A Helical Minibinder Against a Thioredoxin-Like Protein

The target is a protein containing a thioredoxin-like fold domain. Its sequence is: MASLIPPVNSHDHIAGGTSAATELVEYGDFQCPYCAAAFLIVKEVQQRAGETLKFVFRNFPLSESHEYAMDAALAAEAASRQGKYWEMFDALYSHQQLFSETLFSRLAKELDLDPEKFREDMEDNTLLSKVEADFESGVRSGVNGTPTFFINGKRYNGDYSLLTSAIPH

The binder is an 82-residue helical miniprotein, whose starting sequence is: DFRRRRLRRIREFFRRLLERAREWLEEDGDDSYDDILDEFQERMDAISEEEPDEEEFFAVYREFLRVLRRILAEIREIEERR

Computed backbone of the complex, before any changes:
């Protein structure tokens, strides 16, 4: 089975218990319909597990298929620079059907982000490099589509609809 | 202008990943992919940044990603045997 490469580290955005016994990593694309469906299931898993679960999302934009996937990934990373990564994460999946050239700046405004800094960060090659590193990590880890999940560093090969059964609570 | 920014970012993605692939193969002393990687680079460089042929652009990118996955799968198999 493919192992997660690299293991979760300080460059990752982590939700939930940082010392949690269970680690769930998702490689995902904000414009992927399956990822939007999985988002709802992951929220249920997080709610059940509470602090016993560590959740990490790594960018895997399928840019050849999804026109705004790269912009969405950069929007989440830009929001992270203003302390709102998970708020933007939620907002992106909640507005997936509305992705457009202007949606991301509107979401930033709704989250009370500094609009000039957000705009600058969307063009920052350092954030693009973070998205690239996530994608590279996914390819190295054997990811060939989204969503792909790893539980405690091992690829989860089941249907994502069954994650609630696969994750201890 | 959105279209140009999108393709510019994907082109940067391509260039970074191509550079990484060459580095990983060099660490293993594997030059068997050099010709095909050079071909991808030449094809991408031939696509105009001002008036890009999107069909050809995404054809190159998609084919490159397929080869990249094969390269990394082979490297991972070698590392696991060590």
């Amino acid at each position: 089975m493919a192992s997660l490469i690299p293991p979760v580290n300080s460059h990752d955005h982590i939700a939930g218990g940082t010392s949690a016994a269970t680690e769930l990593v998702e490689y995902g694309d904000f414009q992927c319909p399956y990822c939007a469906a999985a988002f709802l299931i992951v929220k249920e898993v997080q709610q059940r597990a509470g602090e016993t679960l560590k959740f990490v999302f790594r960018n895997f934009p399928l840019s050849e298929s999804h026109e705004y996937a790269m912009d969405a990934a950069l929007a989440a990373e830009a929001a992270s620079r203003q302390g709102k990564y998970w708020e933007m994460f939620d907002a992106l999946y909640s507005h997936q059907q509305l992705f457009s050239e202007t949606l991301f700046s509107r979401l930033a405004k709704e989250l009370d982000l500094d609009p000039e800094k957000f705009r600058e960060d969307m063009e920052d090659n350092t954030l693009l490099s973070k998205v690239e590193a996530d994608f590279e990590s996914g390819v190295r880890s054997g990811v060939n589509g989204t969503p792909t999940f790893f539980i405690n560093g091992k690829r989860y090969n089941g249907d994502y609809s069954l994650l609630t059964s696969a994750i201890p609570h | 202008d959105f279209r140009r920014r999108r393709l510019r970012r994907i082109r940067e993605f391509f260039r970074r990943l191509l550079e990484r692939a060459r580095e990983w193969l060099e660490e293993d002393g594997d030059d068997s992919y050099d010709d095909i990687l050079d071909e991808f680079q030449e094809r991408m460089d031939a696509i105009s940044e001002e008036e890009p042929d999107e069909e050809e652009f995404f054809a190159v990118y998609r084919e490159f990603l397929r080869v990249l996955r094969r390269i990394l799968a082979e490297i991972r198999e070698i590392e696991e045997r060590r």

The site spans helices and neighboring loops. It combines acidic target residues, including E64, E67, D71, E123, E132 and E136, with the nonpolar M70, L74, L128, F135 and V139. The binder meets it with its first and third helices. All structures and effects on binding described here are predictions and may be mistaken. Each candidate is compared with the parent, the best design so far, and every change is made in the binder.

The first candidate combines R16M and F58V. In the starting design, R16 forms salt bridges with target E132 and E136, while F58 rests against target E64. The pair is predicted to be harmless, but no improvement, and the parent stays. M16 lies against target L128, S129 and E132, and V58 only grazes E64. New nonpolar contact may offset the lost salt bridges.

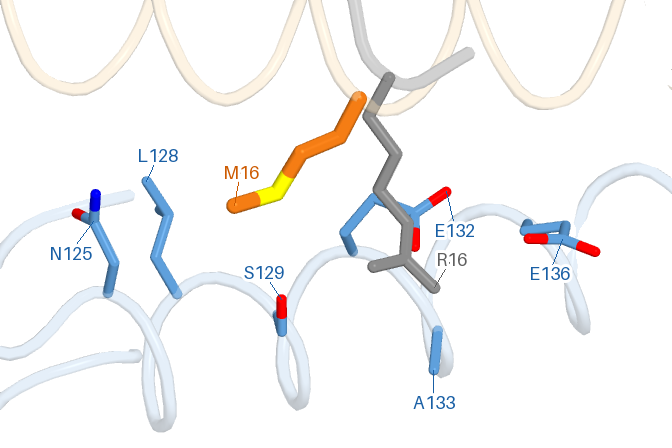
R16M near target L128, S129, E132 and E136, with the old side chain gray, the new one orange and target residues blue. These views use one predicted model apiece and draw its polar contacts as dashes; the description keeps to bonds found in a majority of the models.

The next candidate carries R5H, R6V, R20L and Y61F. R5 and R20 pair with target E123 and E136, R6 hydrogen-bonds to the target backbone at S63 and E67, and Y61 hardly reaches target E64. Predicted binding is far weaker, and the binder cannot be placed reliably. Removing three arginines that face an acidic surface is a plausible cause.

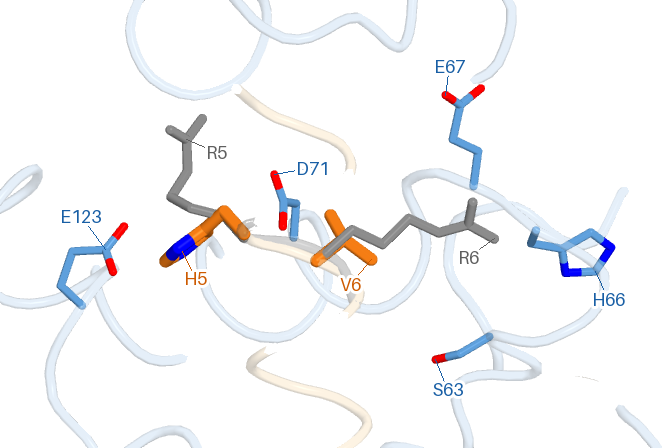
R6V and R5H near target S63, E67 and E123, with the variant laid onto the parent's pose.

Another candidate makes R6I, E12R, R20E and Y61E. It revisits R6, R20 and Y61, and also alters E12, which touches target L128 and sits near the like-charged E132. It ranks far worse, with no dependable pose. Isoleucine cannot make R6's side-chain hydrogen bonds, and the new glutamates would probably be repelled by target E136 and E64. Any benefit of E12R is hidden.

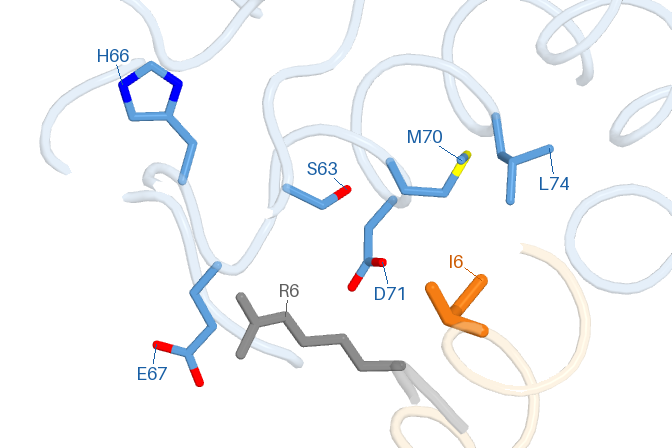
R6I near target S63, E67 and D71.

R6Y, F58S, R69L and R76H come next. Besides R6 and F58 at the target's S63–E67 loop, they replace R69, which touches target N144, and R76, which hydrogen-bonds to the backbone of target R140. This candidate is expected to be a much weaker binder, and its placement is uncertain. Contacts on both binder helices are disturbed together, so no single change can be blamed.

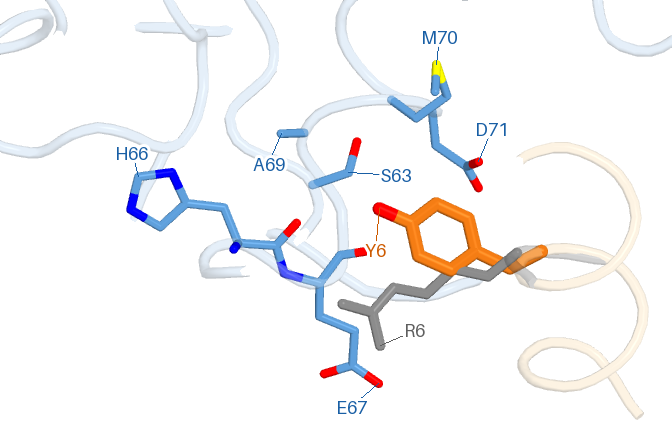
R6Y near target S63, E67 and D71, with the variant laid onto the parent's pose.

I10V and R20M alter the binder residues that pack against target S63 and pair with target E136, respectively. The combination is predicted to be very harmful. V10 has no lasting contact, and M20 still touches E136 but cannot form a salt bridge. Binder F13 and L17 also lose some packing, suggesting that the first helix sits less snugly.

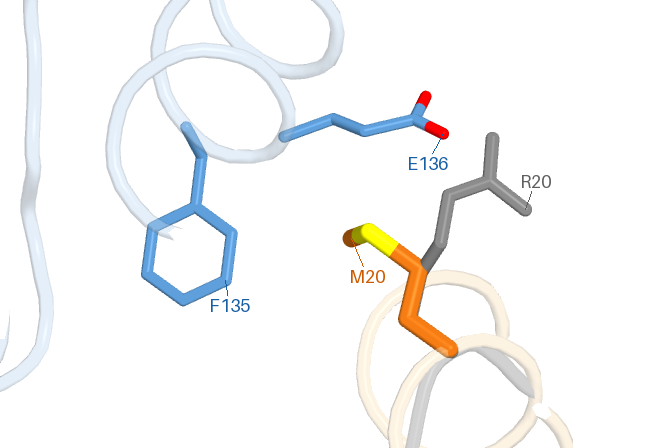
R20M near target F135 and E136, with the old binder laid onto the new pose.

The following candidate joins E12Q, at the glutamate beside target L128 and E132, with F58M, at the ring against target E64. It ranks better and becomes the parent. Q12 keeps the L128 contact and hydrogen-bonds to E132. M58 still meets E64, whose backbone gains a hydrogen bond from binder R62. Replacing a repelling carboxylate with an amide of similar size is a likely benefit, although F58M may contribute.

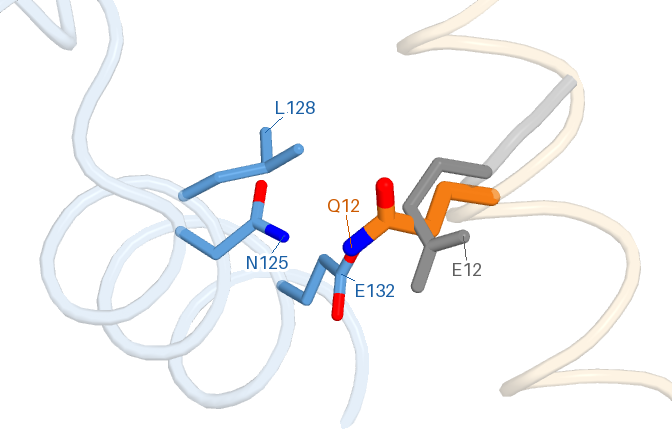
E12Q near target N125, L128 and E132.

R20Y and R69Q replace the salt-bridge partner of target E136 and the residue touching target N144. Predicted binding is weaker. Y20 lies against E136 without pairing charges, Q69 makes no sustained contact, and binder R16 also loses its salt bridge to E136. As with methionine at position 20, packing seems a poor substitute for charge, though both tests include a second change.

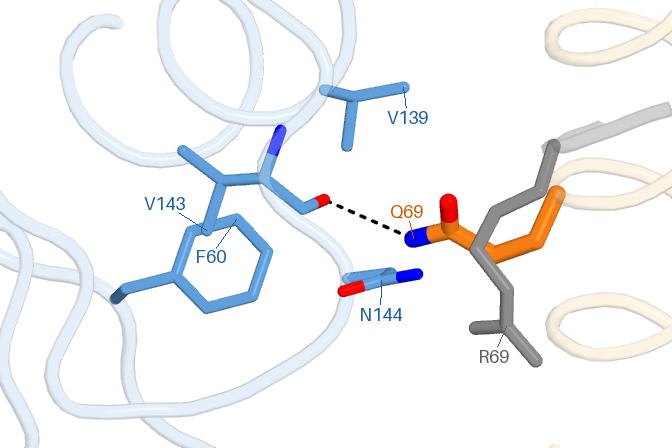
R69Q near target V139, V143 and N144.

F2L, R6N, L65F and L68K form the next set. F2 lies against target E67, Y68 and E101, R6 bonds to the loop backbone, and L65 and L68 cover target F135 and V139. The candidate ranks far worse and yields no trustworthy pose. A charged lysine against V139 is one plausible liability, and the shorter side chains at positions 2 and 6 may not reach their partners.

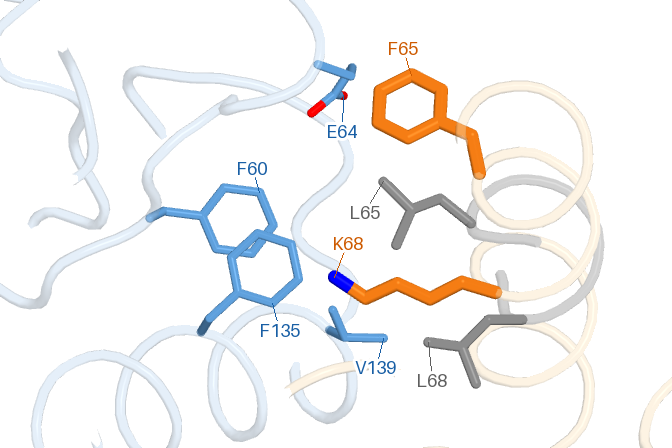
L65F and L68K near target F135 and V139, with the variant laid onto the parent's pose.

Another set comprises R8Y, R9M, F13I and L17S. R8 pairs with target E123, and R9 with both D71 and E123. F13 nestles among target residues including M70, V131 and F135, while L17 meets F135 and E136. These changes are predicted to be very harmful, leaving the binding geometry unresolved. They probably strip both charge pairing and nonpolar bulk from the middle of the interface.

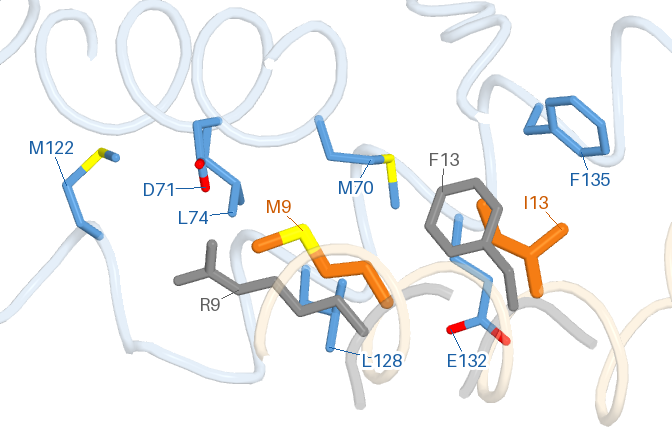
R9M and F13I near target M70, D71, L74 and F135.

R6Q and L65H change the arginine bonded to the target backbone at S63 and E67 and the leucine on target F135. The candidate ranks about level with the parent, which is kept. Q6 hydrogen-bonds to the E67 backbone and to target D71, while H65 contacts target E64. Position 6 therefore need not be charged, and a long, flexible hydrogen-bond donor may suffice.

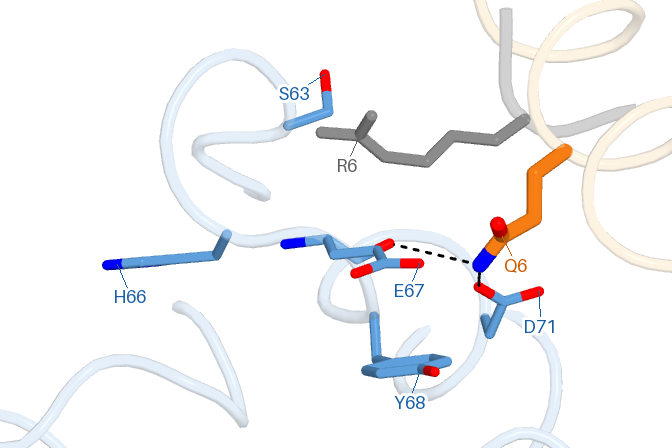
R6Q near target S63, E67 and D71.

The next candidate brings together F2Y, R9K, R16L and L72M. F2 touches target E67, Y68 and E101, R9 bridges target D71 and E123, R16 pairs with target E132 and E136, and L72 rests on target V139. It is expected to be a stronger binder and takes over as parent. Y2 adds hydrogen bonds to D71 and the E67 backbone. K9 preserves both salt bridges and a hydrogen bond to the backbone of target M122. L16 packs against target S129 and E132, and M72 spans V139 and R140. The tyrosine hydroxyl and the added packing could each help, but their shares cannot be separated.

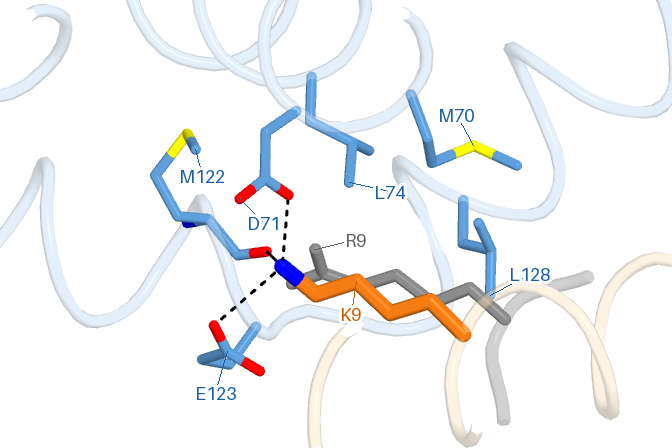
R9K near target D71, L74, M122 and E123.

Y2E and I10E replace the tyrosine set among target E67, Y68, D71 and E101 and the isoleucine against target S63. Predicted binding is weaker. The new glutamates hydrogen-bond to target Y68 and S63, respectively, but E2 sits close to the negative charges of E67 and E101, and binder R6 loses its bonds to the target backbone. Repulsion and those losses probably outweigh the gains.

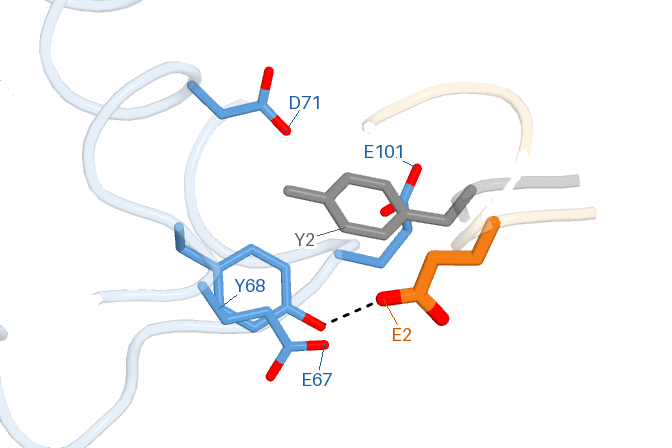
Y2E near target E67, Y68, D71 and E101.

I10F and F13I swap the residue on target S63 with the one contacting target M70, V131, E132 and F135. The candidate ranks much worse, and no convincing pose emerges. The binder's composition is unchanged, so where the ring sits evidently matters. Isoleucine may underfill the space at position 13, or phenylalanine may crowd the target loop at position 10.

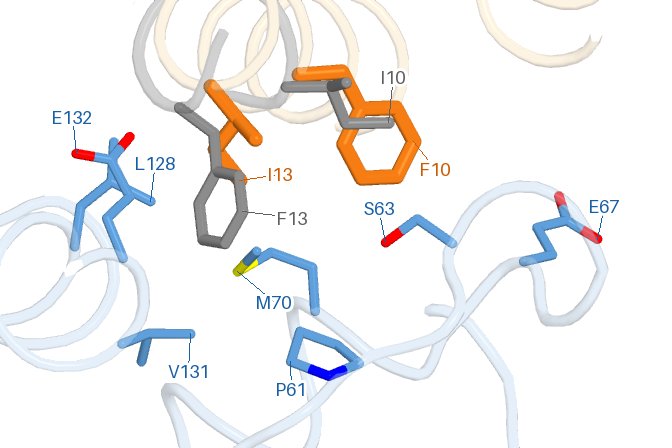
F13I and I10F near target S63, M70, V131 and E132.

A46G alters a second-helix residue with no regular target contact, and is paired with L68F, at the leucine on target V139. Together they are predicted to be helpful, giving a new parent. F68 reaches both V139 and E136 of the target, binder F13 and L16 gain contact with target L128, and binder R69 bonds to the backbone of target V143. G46 stays out of the interface, so the larger ring is the likelier cause, though it is not tested alone.

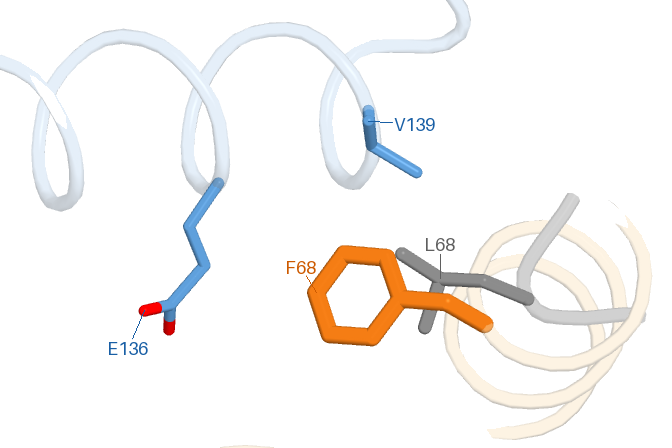
L68F near target E136 and V139.

L65I and F68V change the leucine on target F135 and the ring over target E136 and V139. This candidate is expected to be a weaker binder. I65 keeps the F135 contact, but V68 scarcely reaches V139. The result fits a preference for bulk at position 68, although both new residues are also beta-branched and less suited to a helix.

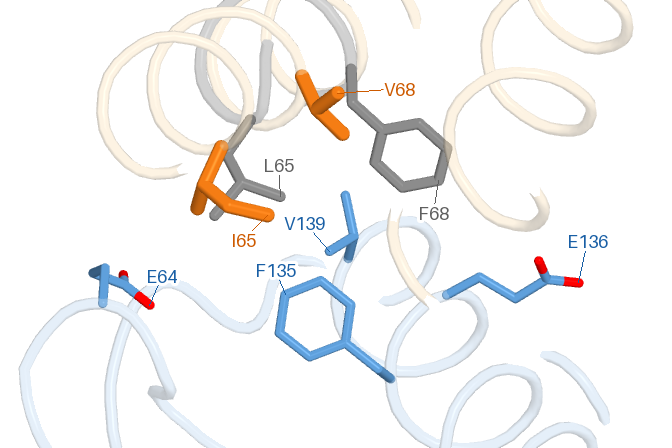
L65I and F68V near target F135, E136 and V139.

K9R and L16A alter the lysine bridging target D71 and E123 and the leucine against target L128, S129 and E132. The candidate ranks worse. R9 reproduces the lysine's contacts, whereas A16 touches only E132, and binder F13 loses contact with L128. Reduced packing around position 16 is the more likely explanation.

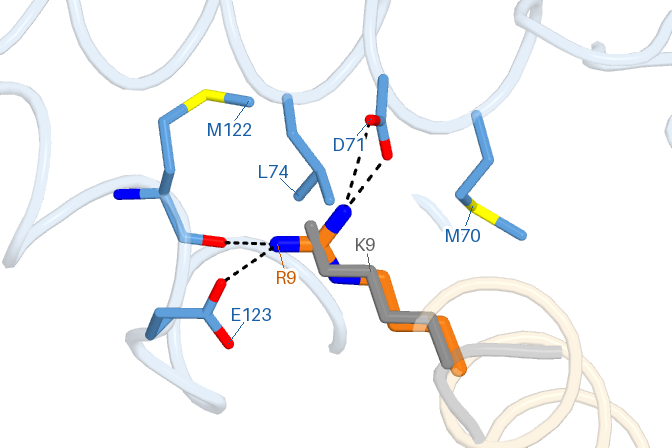
K9R near target D71, M122 and E123.

The best design overall is the parent that introduced A46G and L68F, which also retains E12Q, F58M, F2Y, R9K, R16L and L72M. It ranks far better than the start, and its interface is predicted with confidence. Its sequence is: DYRRRRLRKIRQFFRLLLERAREWLEEDGDDSYDDILDEFQERMDGISEEEPDEEEFMAVYREFLRVFRRIMAEIREIEERR

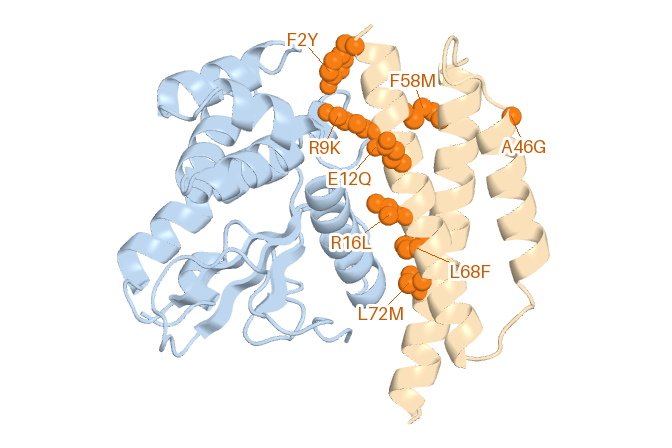
The whole final complex, with the target pale blue, the binder pale orange and side chains that differ from the start as orange spheres.

The predictions favor a binder with a nonpolar center and polar partners for the surrounding acids. On the first helix, that means phenylalanine at position 13 against target M70, V131 and F135, supported by isoleucine at 10 and leucines at 16 and 17. Lysine or arginine at 9 bridges target D71 and E123, and arginine at 20 pairs with E136. Tyrosine at 2, arginine or glutamine at 6, and glutamine at 12 supply hydrogen bonding near target D71, E67 and E132, respectively. On the third helix, phenylalanine at 68 and methionine at 72 cover target V139, while arginines at 62, 69 and 76 bond to the target backbone.

The predictions disfavor acidic side chains facing the target's glutamates, loss of positive charge at 9 or 20, and small replacements at 13, 16 or 68. Because the changes always come in groups, these preferences are inferences from combinations.